# A minibinder against a DUF721 domain-containing protein

A phenylalanine, the second of an adjacent pair, stands out in the largely helical site on this target, a DUF721 domain-containing protein from Thermotogales. A 68-residue minibinder faces the site mainly with its first and third helices. All structures and binding changes here are computed predictions, not observations.

Target sequence: MLTLKNAIKELSRTNSFFQKVYFLSILSEKSQEIFGQIIAKHIKFIEYKEGTLSIECDDCIWASEIRKMSRQIKKRIYNIVQIKVDKIIVSC

Starting binder: QQLMIEFIIELLSVESLKEAKKAFKKKTKKFEKAIKEAKKKGSKKYEELKEEFKMMTSFFEELVKKLQ

Predicted complex (target, then binder):
Amino acid sequence: MLTLKNAIKELSRTNSFFQKVYFLSILSEKSQEIFGQIIAKHIKFIEYKEGTLSIECDDCIWASEIRKMSRQIKKRIYNIVQIKVDKIIVSC
Amino acid sequence: QQLMIEFIIELLSVESLKEAKKAFKKKTKKFEKAIKEAKKKGSKKYEELKEEFKMMTSFFEELVKKLQ
Repeated sequence: MLTLKNAIKELSRTNSFFQKVYFLSILSEKSQEIFGQIIAKHIKFIEYKEGTLSIECDDCIWASEIRKMSRQIKKRIYNIVQIKVDKIIVSC
Repeated sequence: QQLMIEFIIELLSVESLKEAKKAFKKKTKKFEKAIKEAKKKGSKKYEELKEEFKMMTSFFEELVKKLQ
């Protein structure tokens, strides 16, 4: 007996594009919890591949803050959404 | 891929297949509009949007099958 959410999760595992879009959707939903209310307003999730999360900021100030906090952000992502991120790449 | 991300977020927020079908119809209209605009402007995104729309449709068809 599948719920809608579980069916989406299962189907997302069937190819890499769906898996990426699913992960980026979950991250976008929880971005305030992961980054805080201020930084979350200035970021966009671009790519997730092979443990590498790519983030684009609208200002290099926020990119610098994210790079300084990358270990904390990886830990929060793991604790909040159960996604393991090995590396964070930030562009501005 | 932003349209697909928006679609998945919306699907995760609804509780029933009926609501999911409404979300799919709405997003379909958004894709069709974006594709028409891209074609009119001669944008490189035209082909990308068409492929993304195809993938969204395939995803939703498989989702309905799993829930039936």

Edits are always in the binder. Each mutant is built from and compared with the reference, the best design so far.

## Helices 1 and 3

Consider Q2D, M4F, E52M and E62W together. In helix 1, Gln2 grazes target Lys44 and Phe45, and Met4 rests against target Phe17, Phe18 and Val21. In helix 3, Glu52 brushes target Phe17 and Glu62 meets target Leu11. Predicted binding worsens greatly, and the mutant cannot be placed reliably. No single edit can be blamed.

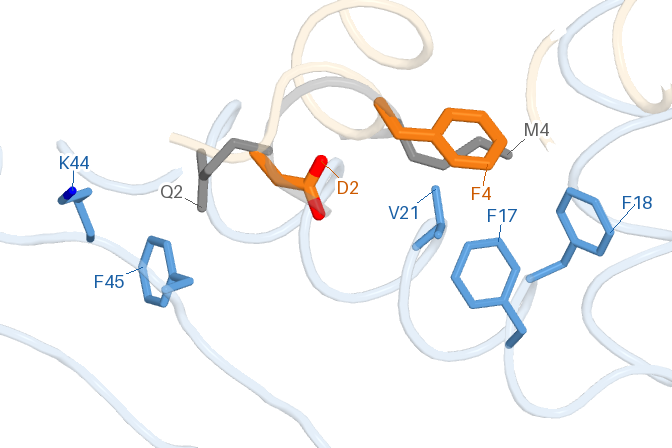
M4F and Q2D near target Phe17, Phe18, Val21, Lys44 and Phe45, with old side chains gray, new ones orange and target residues blue. Each close-up shows one of several predicted models, with close polar atoms joined by dashes; the text goes by what most predictions agree on, which may be fewer bonds.

The next mutant combines I5N, I9R, L11K and L67I. In helix 1, Ile5 touches target Leu24 and Ser25, Ile9 target Ser25 and Glu29, and Leu11 target Ile8. In helix 3, Leu67 covers target Leu2, Leu4 and Ala7. Engineered into the reference, these edits loosen predicted binding sharply. No dependable pose emerges, plausibly because so much nonpolar surface turns polar.

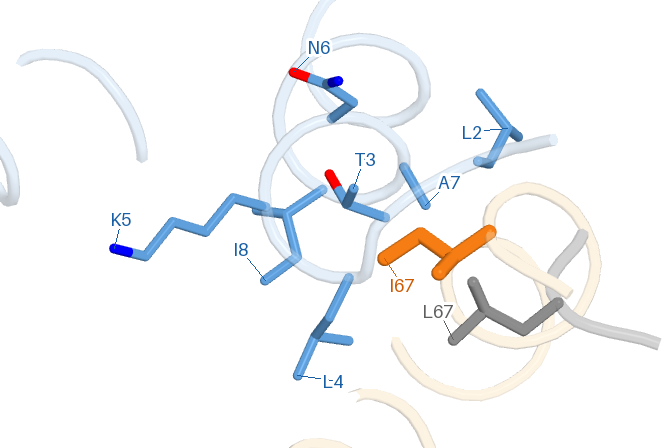
L67I, overlaid on the reference pose, beside target Leu2, Leu4 and Ala7.

## Around the target's phenylalanine pair

M55H replaces a helix 3 methionine lying against target Phe17 and Phe18. It leaves modelled binding about unchanged and is not kept. Histidine retains only Phe17, suggesting that contact with Phe18 is dispensable from this position.

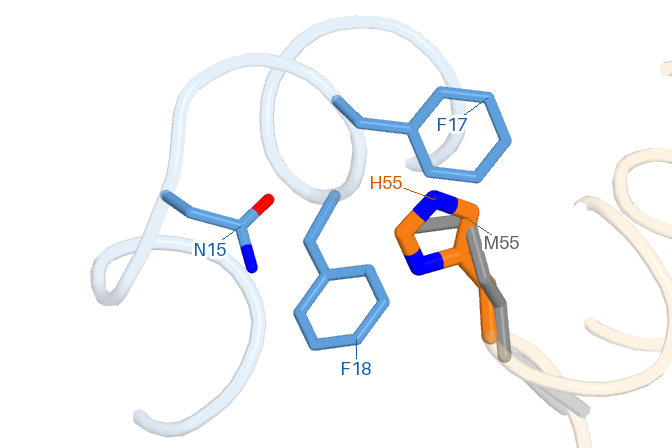
M55H beside target Asn15, Phe17 and Phe18.

F59W enlarges the helix 3 ring that touches target Ile8, Leu11 and Phe18. In this mutant, predicted binding is about as strong as in the reference, which stays. Tryptophan keeps the same partners, so there seems to be room for it. Binder Glu52 gains target Phe17, while binder Lys66 loses its salt bridge to target Glu10.

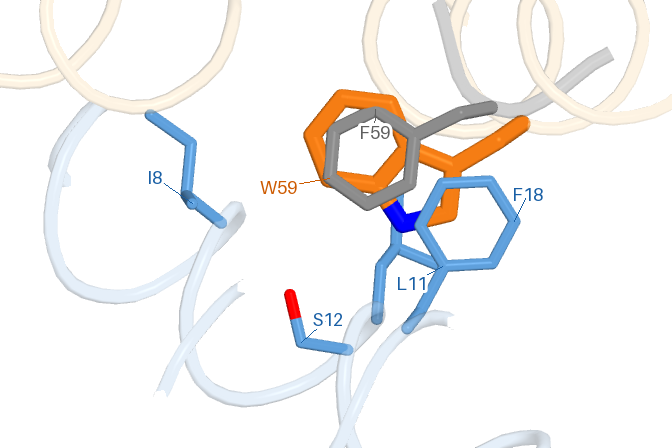
F59W among target Ile8, Leu11, Ser12 and Phe18.

F59H puts a smaller, more polar ring in place of that same phenylalanine. Where this edit is made, computed affinity slips. Histidine leaves target Ile8 and Leu11, touching Phe17 and Phe18, and the pose shifts, rearranging helix 1 contacts. This patch probably prefers a large hydrophobic ring.

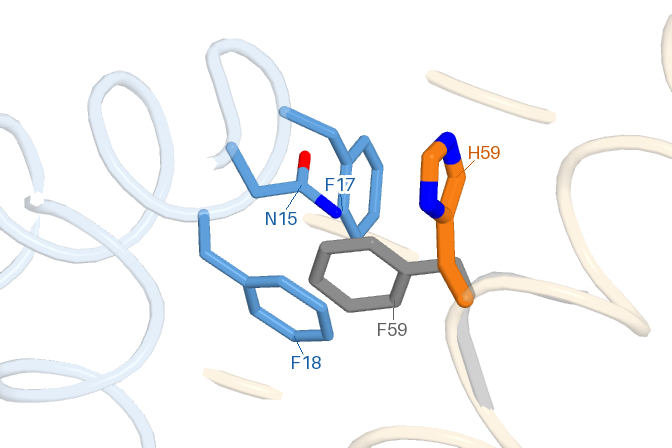
F59H near target Asn15, Phe17 and Phe18, with the old binder overlaid on the new pose.

## Helix 1 and the following loop

Consider L12R, which replaces a helix 1 leucine touching target Ile8 and Tyr22. It is predicted to improve binding and becomes the reference. Arginine keeps both partners, adds target Ile26 and forms a salt bridge with target Glu29. Its long stem likely stands in for leucine while its tip pairs with the acid, outweighing the loss of binder Ile5's backbone hydrogen bond to target Ser25.

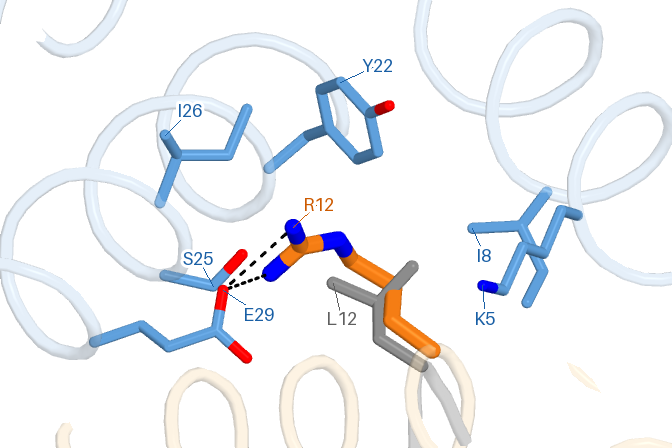
L12R with target Ile8, Tyr22, Ile26 and Glu29.

I8K changes a helix 1 isoleucine seated against target Val21, Tyr22 and Ser25. Built into the reference, it loosens modelled binding severely. The binder finds no convincing placement, perhaps because a charge would be buried without an acidic partner.

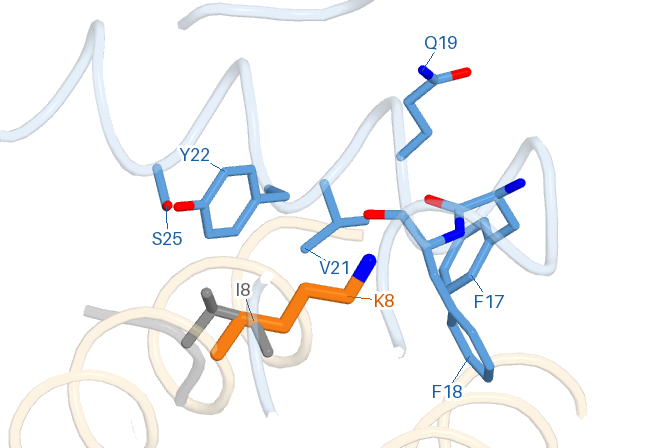
I8K, overlaid on the reference pose, near target Val21, Tyr22 and Ser25.

S16T adds a methyl group to a loop serine that only skims target Leu4. The edit leaves predicted binding essentially unchanged and is dropped. Threonine is just as peripheral, which probably explains the indifference.

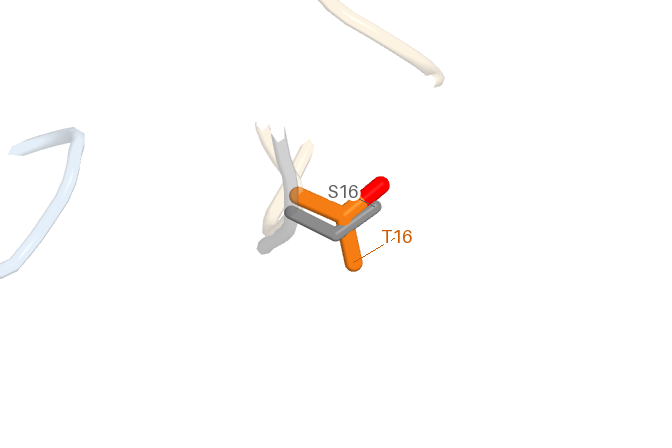
S16T, with no target residue close enough to be drawn.

L11W enlarges a helix 1 leucine that now only brushes target Leu4 and Ile8. In this mutant, computed binding is far weaker than in the reference. Tryptophan does settle against target Ile8, and the contacts do not explain the loss.

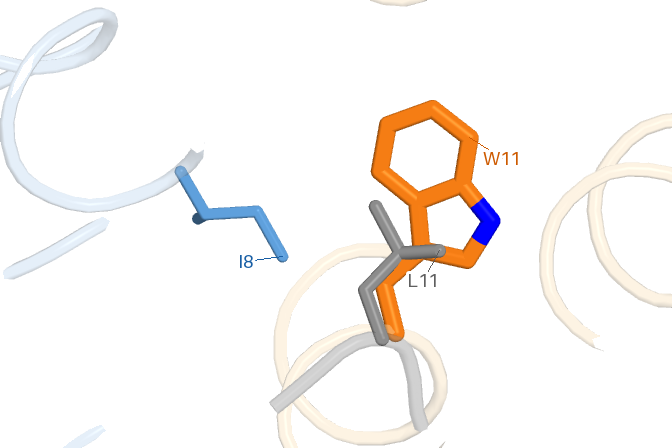
L11W beside target Ile8.

## Across the two-helix face

I9V, R12K, M55R and F59L come together. Binder Ile9 touches target Ser25, Arg12 reaches from target Ile8 to Glu29, and Met55 and Phe59 share target Phe18. Where these edits are made, predicted affinity falls steeply. Lys12 keeps the salt bridge but loses target Ile8 and Ile26, Arg55 holds only target Phe17, and Leu59 only target Phe18. Thinner hydrophobic packing is a likely cause, though no edit is isolated.

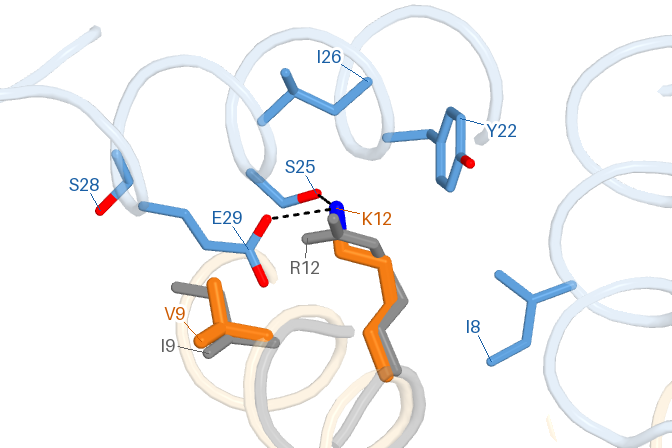
R12K and I9V near target Tyr22, Ser25, Ile26 and Glu29.

Consider I8Y, L11E, M55L and L63I. Binder Ile8 lies against target Val21, Tyr22 and Ser25, and binder Leu11 is marginal. In helix 3, Met55 covers the target's phenylalanine pair, and Leu63 meets target Leu4, Ala7 and Ile8. The set is expected to worsen binding greatly. With no trustworthy pose, the effects of bulk, charge and branching cannot be separated.

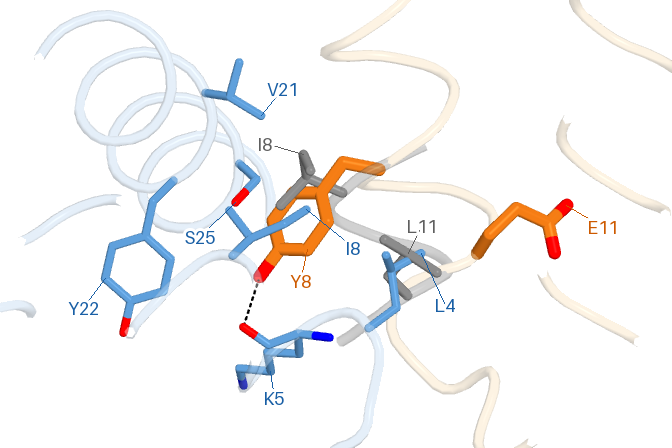
I8Y and L11E near target Leu4, Ile8, Val21, Tyr22 and Ser25.

M55I alone replaces the methionine on target Phe17 and Phe18. Introduced into the reference, it loosens predicted binding. Both contacts survive, so they offer no explanation. Isoleucine branches next to the backbone, unlike methionine or the tolerated histidine, and may fit this helical position less well.

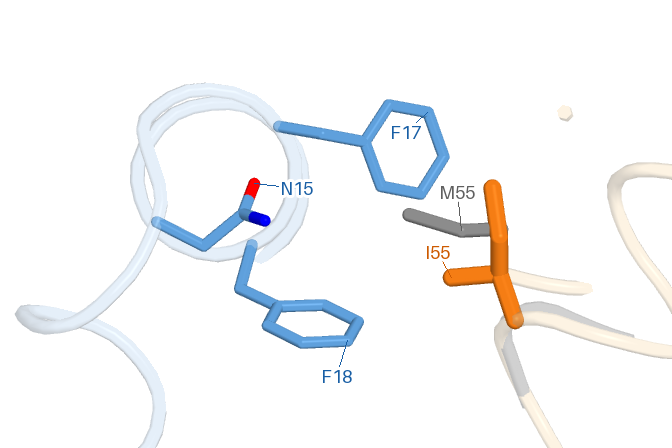
M55I beside target Asn15, Phe17 and Phe18.

I8M exchanges the isoleucine facing target Val21, Tyr22 and Ser25 for an unbranched chain. It strengthens modelled binding and joins L12R in the reference. Methionine keeps the same partners, while binder Arg12 gains a hydrogen bond to target Ser25 and binder Glu52 meets target Phe17. Binder Arg12 and Phe59 lose target Ile8, and binder Lys66 loses its salt bridge. A chain that is flexible yet, unlike lysine, uncharged may let the helix settle better.

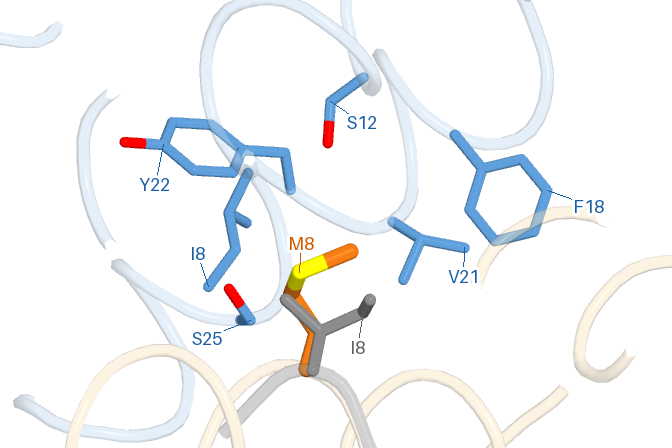
I8M among target Phe18, Val21, Tyr22 and Ser25.

## The edges of the interface

S16T is made again on the new reference, where the loop serine still grazes target Leu4. In this mutant, expected binding is about as strong as in the reference. Threonine again makes little contact, and serine stays.

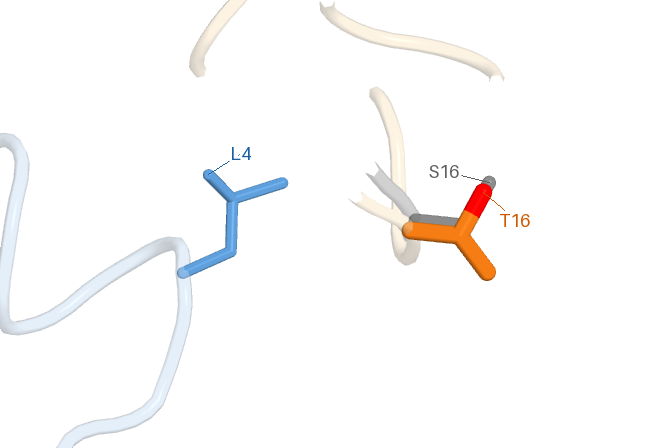
S16T near target Leu4.

Q1L, I9V, K45E and K66M are combined. Binder Gln1 hydrogen-bonds to target Lys20 and the backbone of target Ile46, and binder Ile9 touches target Ser25 and Glu29. In helix 3, Lys45 has no lasting partner, and Lys66 lies on target Leu2 and Leu11. Where these edits are made, predicted affinity climbs, and all four enter the reference.

Leu1 trades the hydrogen bonds for packing against target Phe17 and Ile46, and Met66 adds target Ala7. Val9 keeps only target Ser25, and Glu45 stays unengaged. Nonpolar contact at both ends of the binder may be responsible, but no edit can take the credit alone.

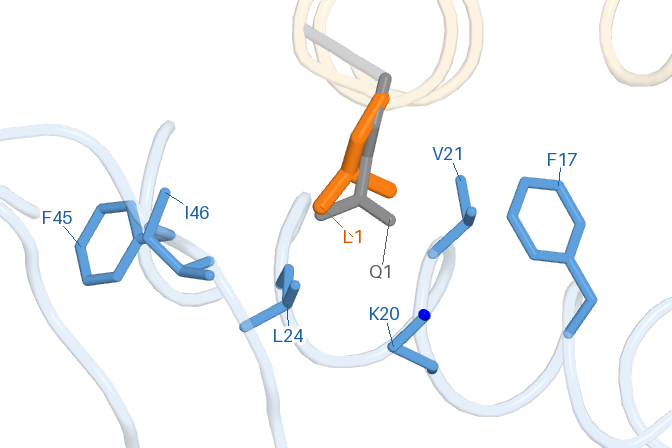
Q1L near target Phe17, Lys20 and Ile46.

## Opposite target Phe18 and Tyr22

Consider F59N, which removes the ring now resting on target Leu11 and Phe18. It is predicted to worsen binding markedly. Asparagine keeps Phe18 and hydrogen-bonds to target Asn15 but leaves target Leu11, and binder Met4 and Met55 both lose Phe18. As with histidine, a smaller polar group seems unable to replace the hydrophobic ring.

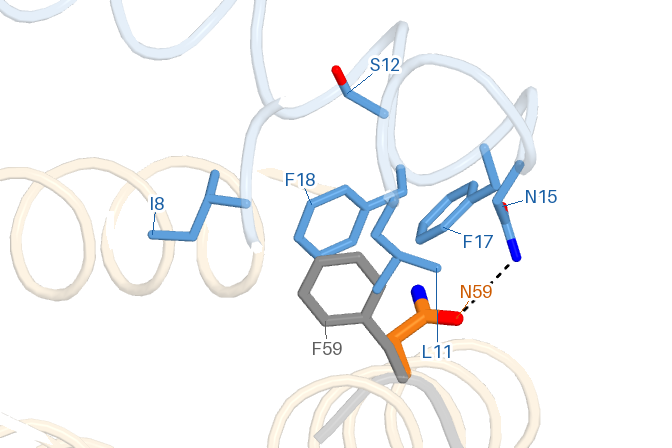
F59N among target Leu11, Asn15, Phe17 and Phe18.

L11A, R12H, F59L and E62Y form another mutant. Binder Leu11 skims target Ile8, Arg12 engages target Tyr22, Ser25, Ile26 and Glu29, and Phe59 and Glu62 both touch target Leu11. Engineered into the reference, the edits loosen computed binding drastically. No reliable pose remains. Losing both the arginine's reach and the large ring could account for this, though neither is isolated here.

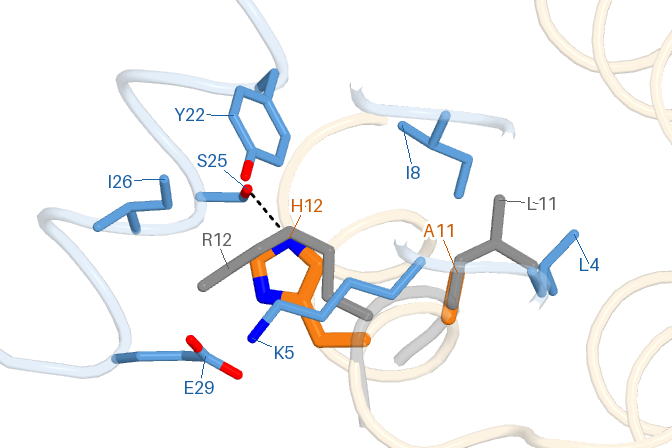
R12H and L11A near target Ile8, Tyr22, Ser25 and Glu29.

## The whole interface

The best design carries Q1L, I8M, I9V, L12R, K45E and K66M. It is predicted to bind far better than the start, with a confidently modelled interface.

Final binder: LQLMIEFMVELRSVESLKEAKKAFKKKTKKFEKAIKEAKKKGSKEYEELKEEFKMMTSFFEELVKMLQ

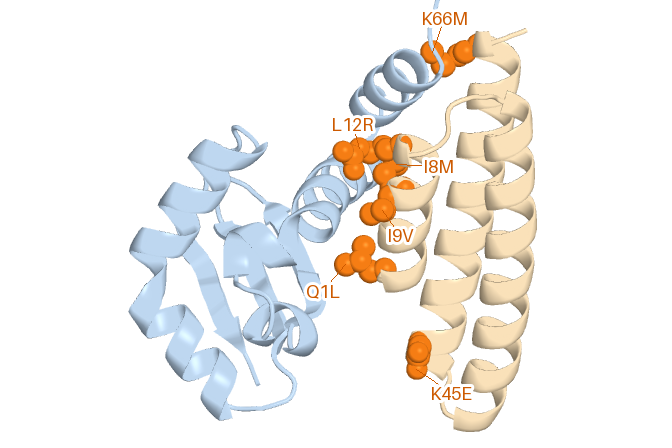
The final complex, with the target pale blue, the binder pale orange and side chains that differ from the start as orange spheres.

The predictions favor a broad hydrophobic face spanning two helices. Binder Met4, Met55 and Phe59 gather around the target's phenylalanine pair, Ile5 meets target Leu24 and Ser25, and Leu63, Met66 and Leu67 cover the target's nonpolar N-terminal stretch. Position 59 suits a large hydrophobic ring, either phenylalanine or tryptophan. Position 8 does best with flexible, uncharged methionine, and position 12 with an arginine that lies along target Tyr22 and pairs with target Glu29. Leu1 and Met66 are favored only as part of a group, while loop position 16 accepts serine or threonine.

The predictions argue against lysine at binder position 8, tryptophan at 11, isoleucine at 55 and smaller polar residues at 59, and against making several hydrophobic contact positions polar at once.